Engineer: What is the target, and where does the binder sit?

Analyst: It is a pyridoxamine 5'-phosphate oxidase N-terminal domain-containing protein from Desulfobacterales. A 70-residue helical minibinder covers a site made mostly of strands and adjoining loops. Every structure and outcome here is a computed prediction, not a laboratory measurement.

Engineer: The target sequence is: MFLISHQLKDFISQIKPAMVATADKTGRPNVSPKGSLRVLDEHHLLFADLRSPITTNNLKENPYLSMIGFDPATRTGWRIWGKAVEITDSGGLYDRLRDEYAAKGKVNYAIKVLVEKGMIF

The starting binder is: QGLSDEELWEAFSGLAPAEEDPKSDPFFSAAYRLYKKIAERKAAGLPPMTEEELEAEAERIVAEIERERQ

Folding the sequences together gives this model.
Amino acid sequence: MFLISHQLKDFISQIKPAMVATADKTGRPNVSPKGSLRVLDEHHLLFADLRSPITTNNLKENPYLSMIGFDPATRTGWRIWGKAVEITDSGGLYDRLRDEYAAKGKVNYAIKVLVEKGMIF
Amino acid sequence: QGLSDEELWEAFSGLAPAEEDPKSDPFFSAAYRLYKKIAERKAAGLPPMTEEELEAEAERIVAEIERERQ
Repeated sequence: MFLISHQLKDFISQIKPAMVATADKTGRPNVSPKGSLRVLDEHHLLFADLRSPITTNNLKENPYLSMIGFDPATRTGWRIWGKAVEITDSGGLYDRLRDEYAAKGKVNYAIKVLVEKGMIF
Repeated sequence: QGLSDEELWEAFSGLAPAEEDPKSDPFFSAAYRLYKKIAERKAAGLPPMTEEELEAEAERIVAEIERERQ
């Protein structure tokens, strides 16, 4: 099981926005920028879906995803590969995201990601 | 001020595994074009794109890449 190091956690927290890649079952790609991405624990990430129905619909039929963060000014970045393990519109994780983003819009889903592989650059 | 196109691509390509051709990966290509757009706006002194604007731009870029692959 992959362990999110402190350094990777710091890169994910500092380098914004993240770009999230998903695909449908036929492999048709989608990319969605996410400002809400955060490290949930040493194995998981969490992000909110406010206006990304393609990302969420893809993950419901194909849970595999990858993400990139890149900072052109410092020439640093990170990548992860993983899978959506929860897509929810209720419960504690959802409620926290909803409350955090209340001023910005409706949170449709909380998406919890199990990280399978990661790197920093 | 900002990186040249060549410098930006070279830095971004460091996120690809050595055995992959990053230009053949539609996600990598789309992410590069988005970060390039973000960097270009910053260099031009323009305000950052909103989340809605970024999402719309991502949709256009993916459509462009899909057309180029056909």

Each variant is compared with its parent, the best design so far. What happens to binding with F27H?

Analyst: F27, in binder helix 2, contacts target M19, A21, V31, S66, M67 and I68. Predicted binding improves, and this variant becomes the parent. Histidine sits against target A21, P29 and V31 and hydrogen-bonds to the T22 backbone, which may repay the lost hydrophobic contact.

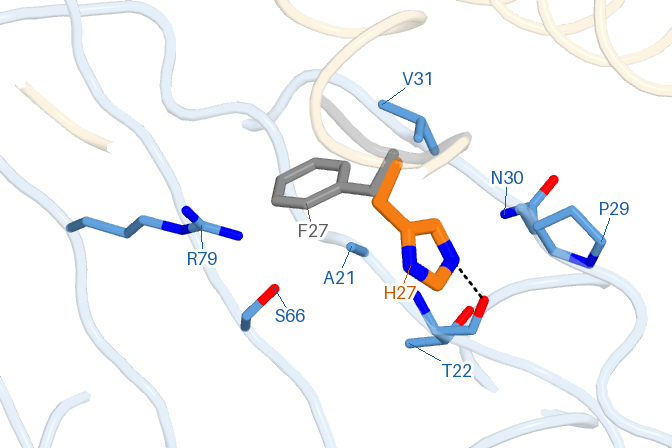
F27H near target A21, T22, P29 and V31, with the old side chain gray, the new one orange and target residues blue. The close-ups each come from a single predicted structure, whose polar contacts are dashed; some don't hold up in repeat predictions, and the text doesn't count them.

Engineer: Following G14A+E20V, how does the binder compare with the parent?

Analyst: G14 in helix 1 grazes target M119 and F121, while loop residue E20 forms a salt bridge with target R79. Predicted binding is far worse. A14 contacts F121, but V20 has no stable partner, and binder L15 loses its backbone hydrogen bond to R79. Loosening that arginine is a plausible cause, though neither mutation is isolated.

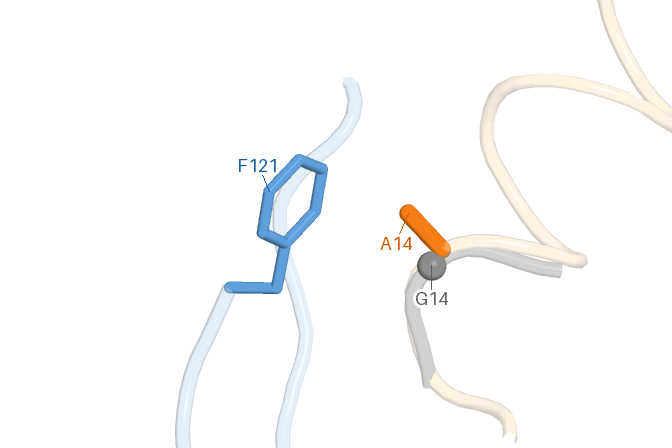
G14A beside target F121.

Engineer: Where does Y35A stand relative to the parent?

Analyst: Y35 in helix 2 lies against target M19, G69 and F70 and hydrogen-bonds to the target backbone at P17, I68 and F70. The variant is predicted far behind, with no reliable bound arrangement. Alanine probably leaves too much of that space empty.

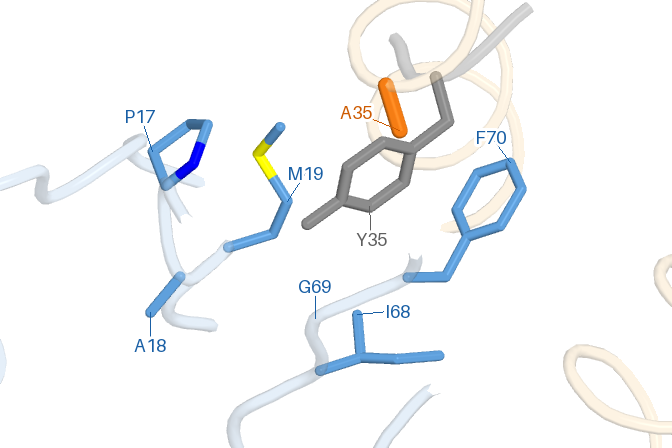
Y35A among target P17, M19, I68 and F70.

Engineer: Weaker or stronger with Y35Q+E55S?

Analyst: This replaces the same tyrosine plus E55 in helix 3, which hydrogen-bonds to target S32 and touches P33. Much weaker, by prediction, and the binder's placement is uncertain. Polar glutamine may suit the tyrosine's hydrophobic surroundings poorly, but E55S could contribute.

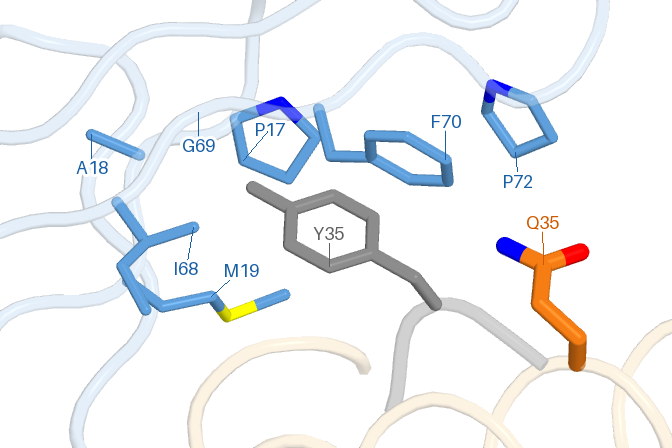
Y35Q overlaid on the parent's pose, near target M19, I68 and F70.

Engineer: Is A30V worth making?

Analyst: A30 in helix 2 rests on target V31. Probably not, as binding is predicted to fall. Valine keeps that contact, but binder A31, V62 and E66 lose target M19, V31 and P29, respectively. The branched side chain may prop the surfaces apart.

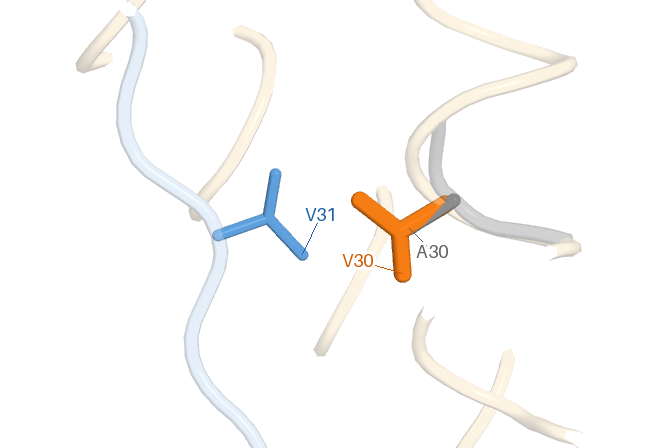
A30V beside target V31.

Engineer: What does E20K do to binding?

Analyst: E20 is the binder's acid paired with target R79. Predicted binding gets much weaker, and no dependable pose emerges. Lysine likely turns attraction into repulsion, and the earlier E20V variant also fits a need for negative charge here.

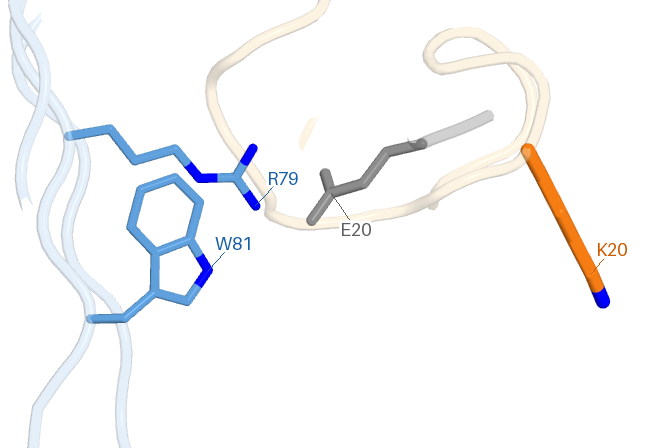
E20K overlaid on the parent's pose, near target R79 and W81.

Engineer: How does Y35I+E55T compare with the parent?

Analyst: Y35 bonds to the target backbone beside M19 and F70, and E55 bonds to target S32. Predicted binding is comparable, so the parent stays. I35 contacts target M19, F70 and P72, while T55 only brushes S32, P33 and R51. Those hydrogen bonds seem dispensable in this combination, perhaps because isoleucine supplies hydrophobic bulk that alanine and glutamine lack.

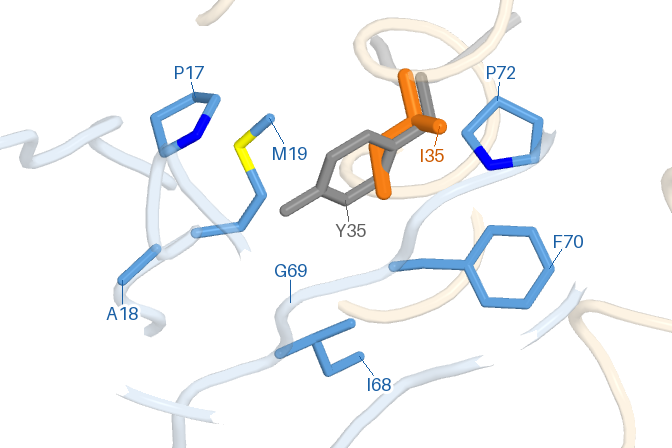
Y35I among target M19, F70 and P72.

Engineer: Where does A31R stand?

Analyst: A31 in helix 2 touches target M19. The variant falls far behind in predicted binding, with no trustworthy placement. A long, charged side chain probably cannot fit this close, hydrophobic spot.

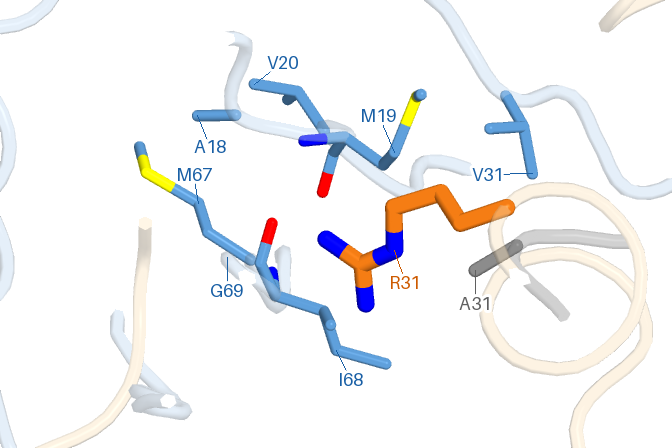
A31R overlaid on the parent's pose, near target M19, V31 and I68.

Engineer: Weaker or stronger with L8F+E59Q?

Analyst: L8 in helix 1 lies on target F70 and P72, while E59 in helix 3 has no lasting target contact. Stronger, by prediction, and both mutations join F27H in the parent. F8 keeps the same partners, and Q59 lightly touches target N30 and I54. An aromatic ring may cover F70 and P72 better, but either mutation could account for the gain.

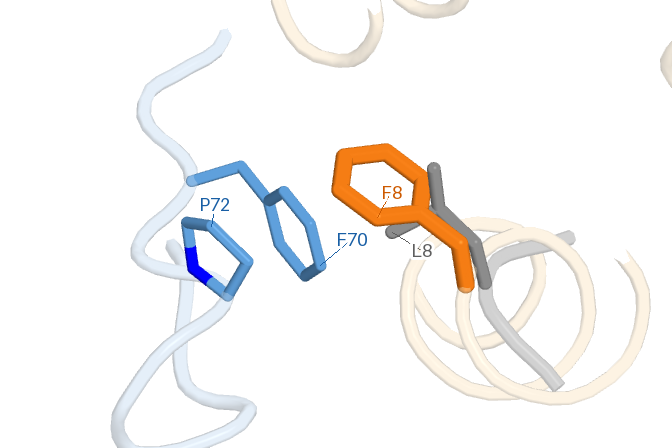
L8F beside target F70 and P72.

Engineer: Would Y35W+L54A be worthwhile?

Analyst: Y35 still has its backbone bonds and packing around target M19 and F70, and L54 in helix 3 contacts target P33. Probably not, since predicted binding drops sharply. W35 touches M19 and F70 without those bonds, A54 still reaches P33, and binder L15 loses its bond to target R79. Tryptophan may be too bulky, though shortening L54 could also matter.

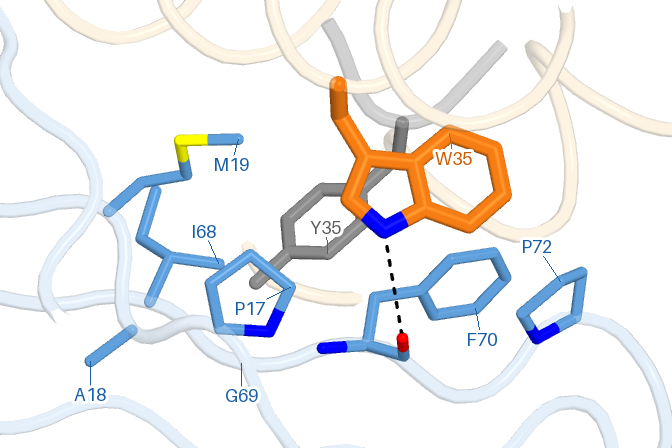
Y35W among target P17, M19, I68 and F70.

Engineer: What happens if we go with A16E+P26Y?

Analyst: Binder loop residue A16 skims target R79, and P26 in helix 2 rests on target P29. Expected binding gets far weaker, and the pose is too uncertain to assign new contacts. Proline may help shape the helix, but the two mutations' effects cannot be separated.

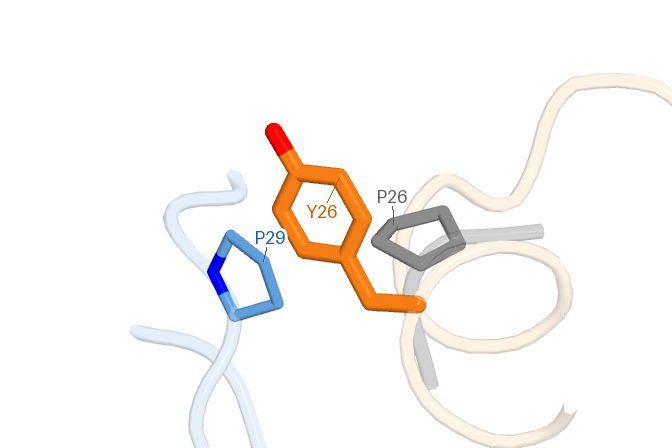
P26Y beside target P29.

Engineer: Following A58M, how does the binder compare?

Analyst: A58 in helix 3 just reaches target V31 and P33. Modelled binding is much worse than the parent's. Methionine contacts target M19, V31 and P33, but the binder shifts: its F8 leaves target P72, and its A11 leaves F70 and R75. The added bulk seems to gain local contact at the expense of the overall fit.

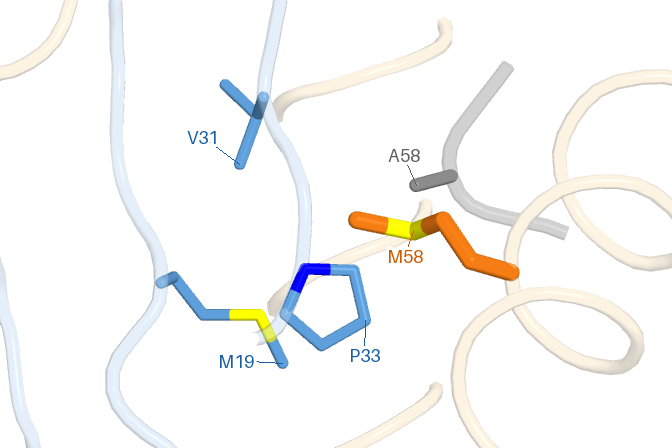
A58M among target M19, V31 and P33.

Engineer: Where does S29L land?

Analyst: S29 in helix 2 makes no consistent target contact. The variant is predicted ahead and becomes the parent. Leucine makes none either. Binder L15 trades packing on target G77 and W78 for R79, and binder D25 loses a salt bridge to R79. These contacts don't explain the gain, though leucine's preference for helices might.

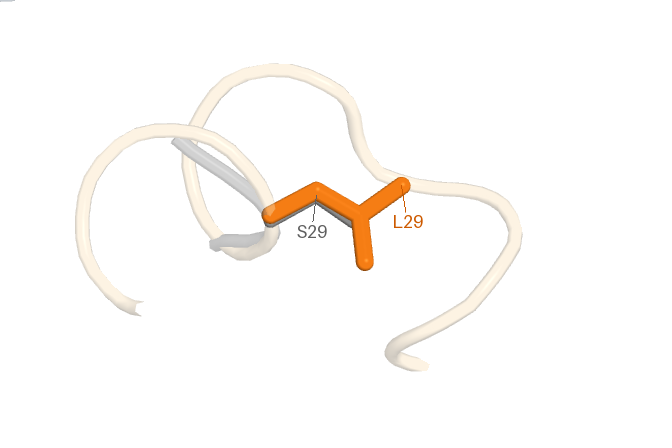
S29L, with no target residue near enough to draw.

Engineer: Weaker or stronger with F12M?

Analyst: F12 in helix 1 covers target I68 and F70. Weaker, according to the prediction. Methionine retains F70 but loses I68, suggesting that the broad ring spans this patch better than a flexible chain.

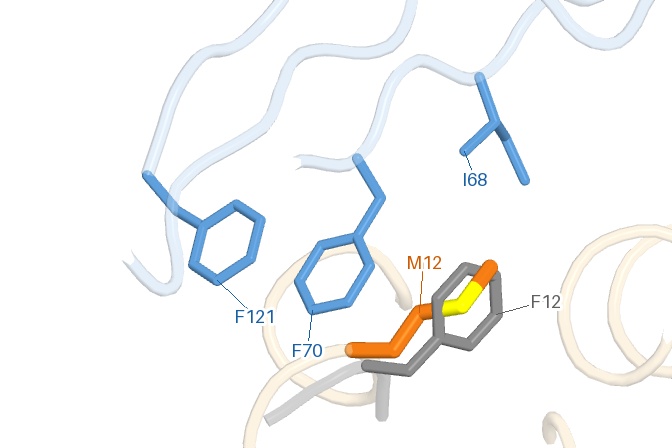
F12M near target I68, F70 and F121.

Engineer: Is A31L worth it?

Analyst: This is again the alanine against target M19. Probably not, because binding is expected to fall. Leucine reaches target M19, V31 and I68, but binder H27 and V62 lose V31, and binder Y35 loses its bond to the F70 backbone. As with arginine, crowding is the likely problem.

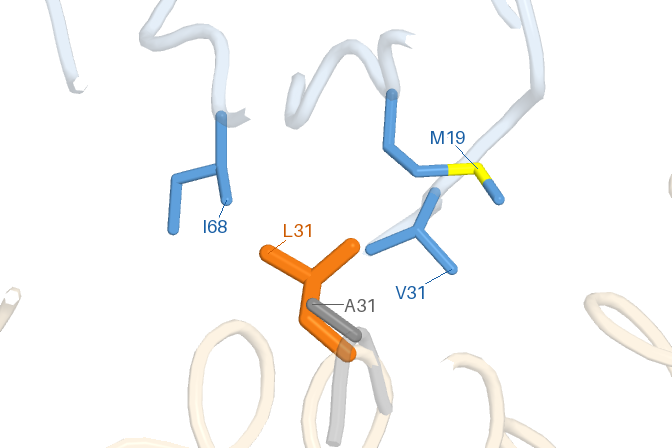
A31L among target M19, V31 and I68.

Engineer: What happens to binding with A30P?

Analyst: Binder A30 still sits on target V31. Predicted binding gets much weaker. Proline keeps that contact, but binder E20 loses its salt bridge to target R79, and binder V62 and E66 lose target V31 and P29. Proline lacks a backbone amide hydrogen and may distort helix 2.

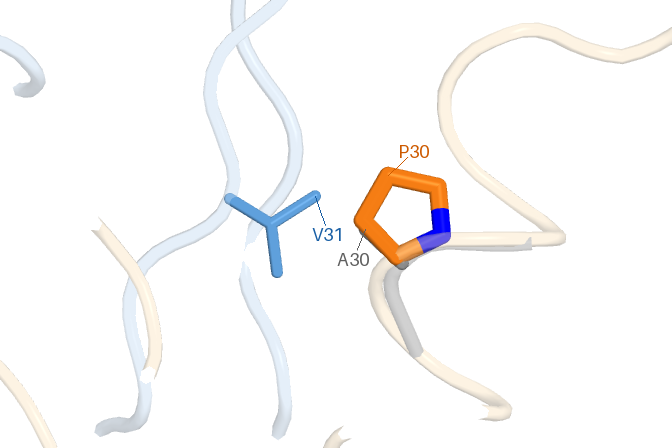
A30P beside target V31.

Engineer: Which design comes out best overall?

Analyst: F27H+L8F+E59Q+S29L, which is predicted to bind far better than the start and has a confidently modelled interface. Its sequence is: QGLSDEEFWEAFSGLAPAEEDPKSDPHFLAAYRLYKKIAERKAAGLPPMTEEELEAEAQRIVAEIERERQ

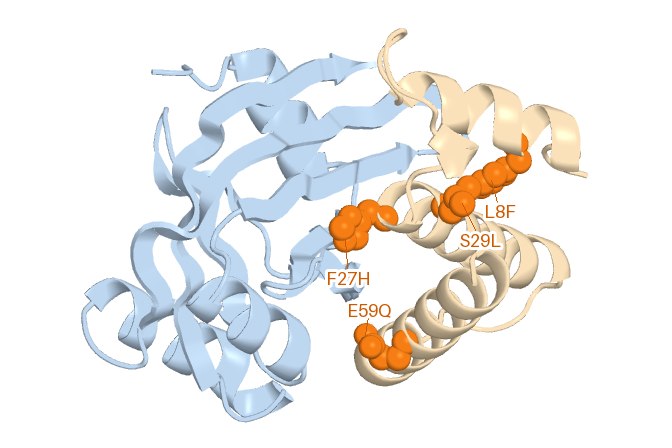
The final complex, with the target pale blue, the binder pale orange and side chains that differ from the start as orange spheres.

Engineer: So what does this target want from a binder?

Analyst: The predictions favor hydrophobic cover over target I68, F70 and P72, supplied by binder F12, L15 and F8, although F8's benefit is only seen together with Q59. In the final model, Q59 hydrogen-bonds to target N30. They also favor an acid at binder position 20 facing target R79, histidine at 27 reaching the target's T22 backbone, and leucine at 29, off the interface.

Binder position 35 appears to need substantial hydrophobic packing against target M19 and F70, from tyrosine or from isoleucine, which is tolerated alongside E55T. Alanine fares best at binder positions 30 and 31, close against target V31 and M19. The predictions argue against added bulk at binder positions 30, 31 and 58, proline at 30, positive charge at 20 and a tiny side chain at 35. Extra contacts at one residue are no gain if they unseat the rest of the interface.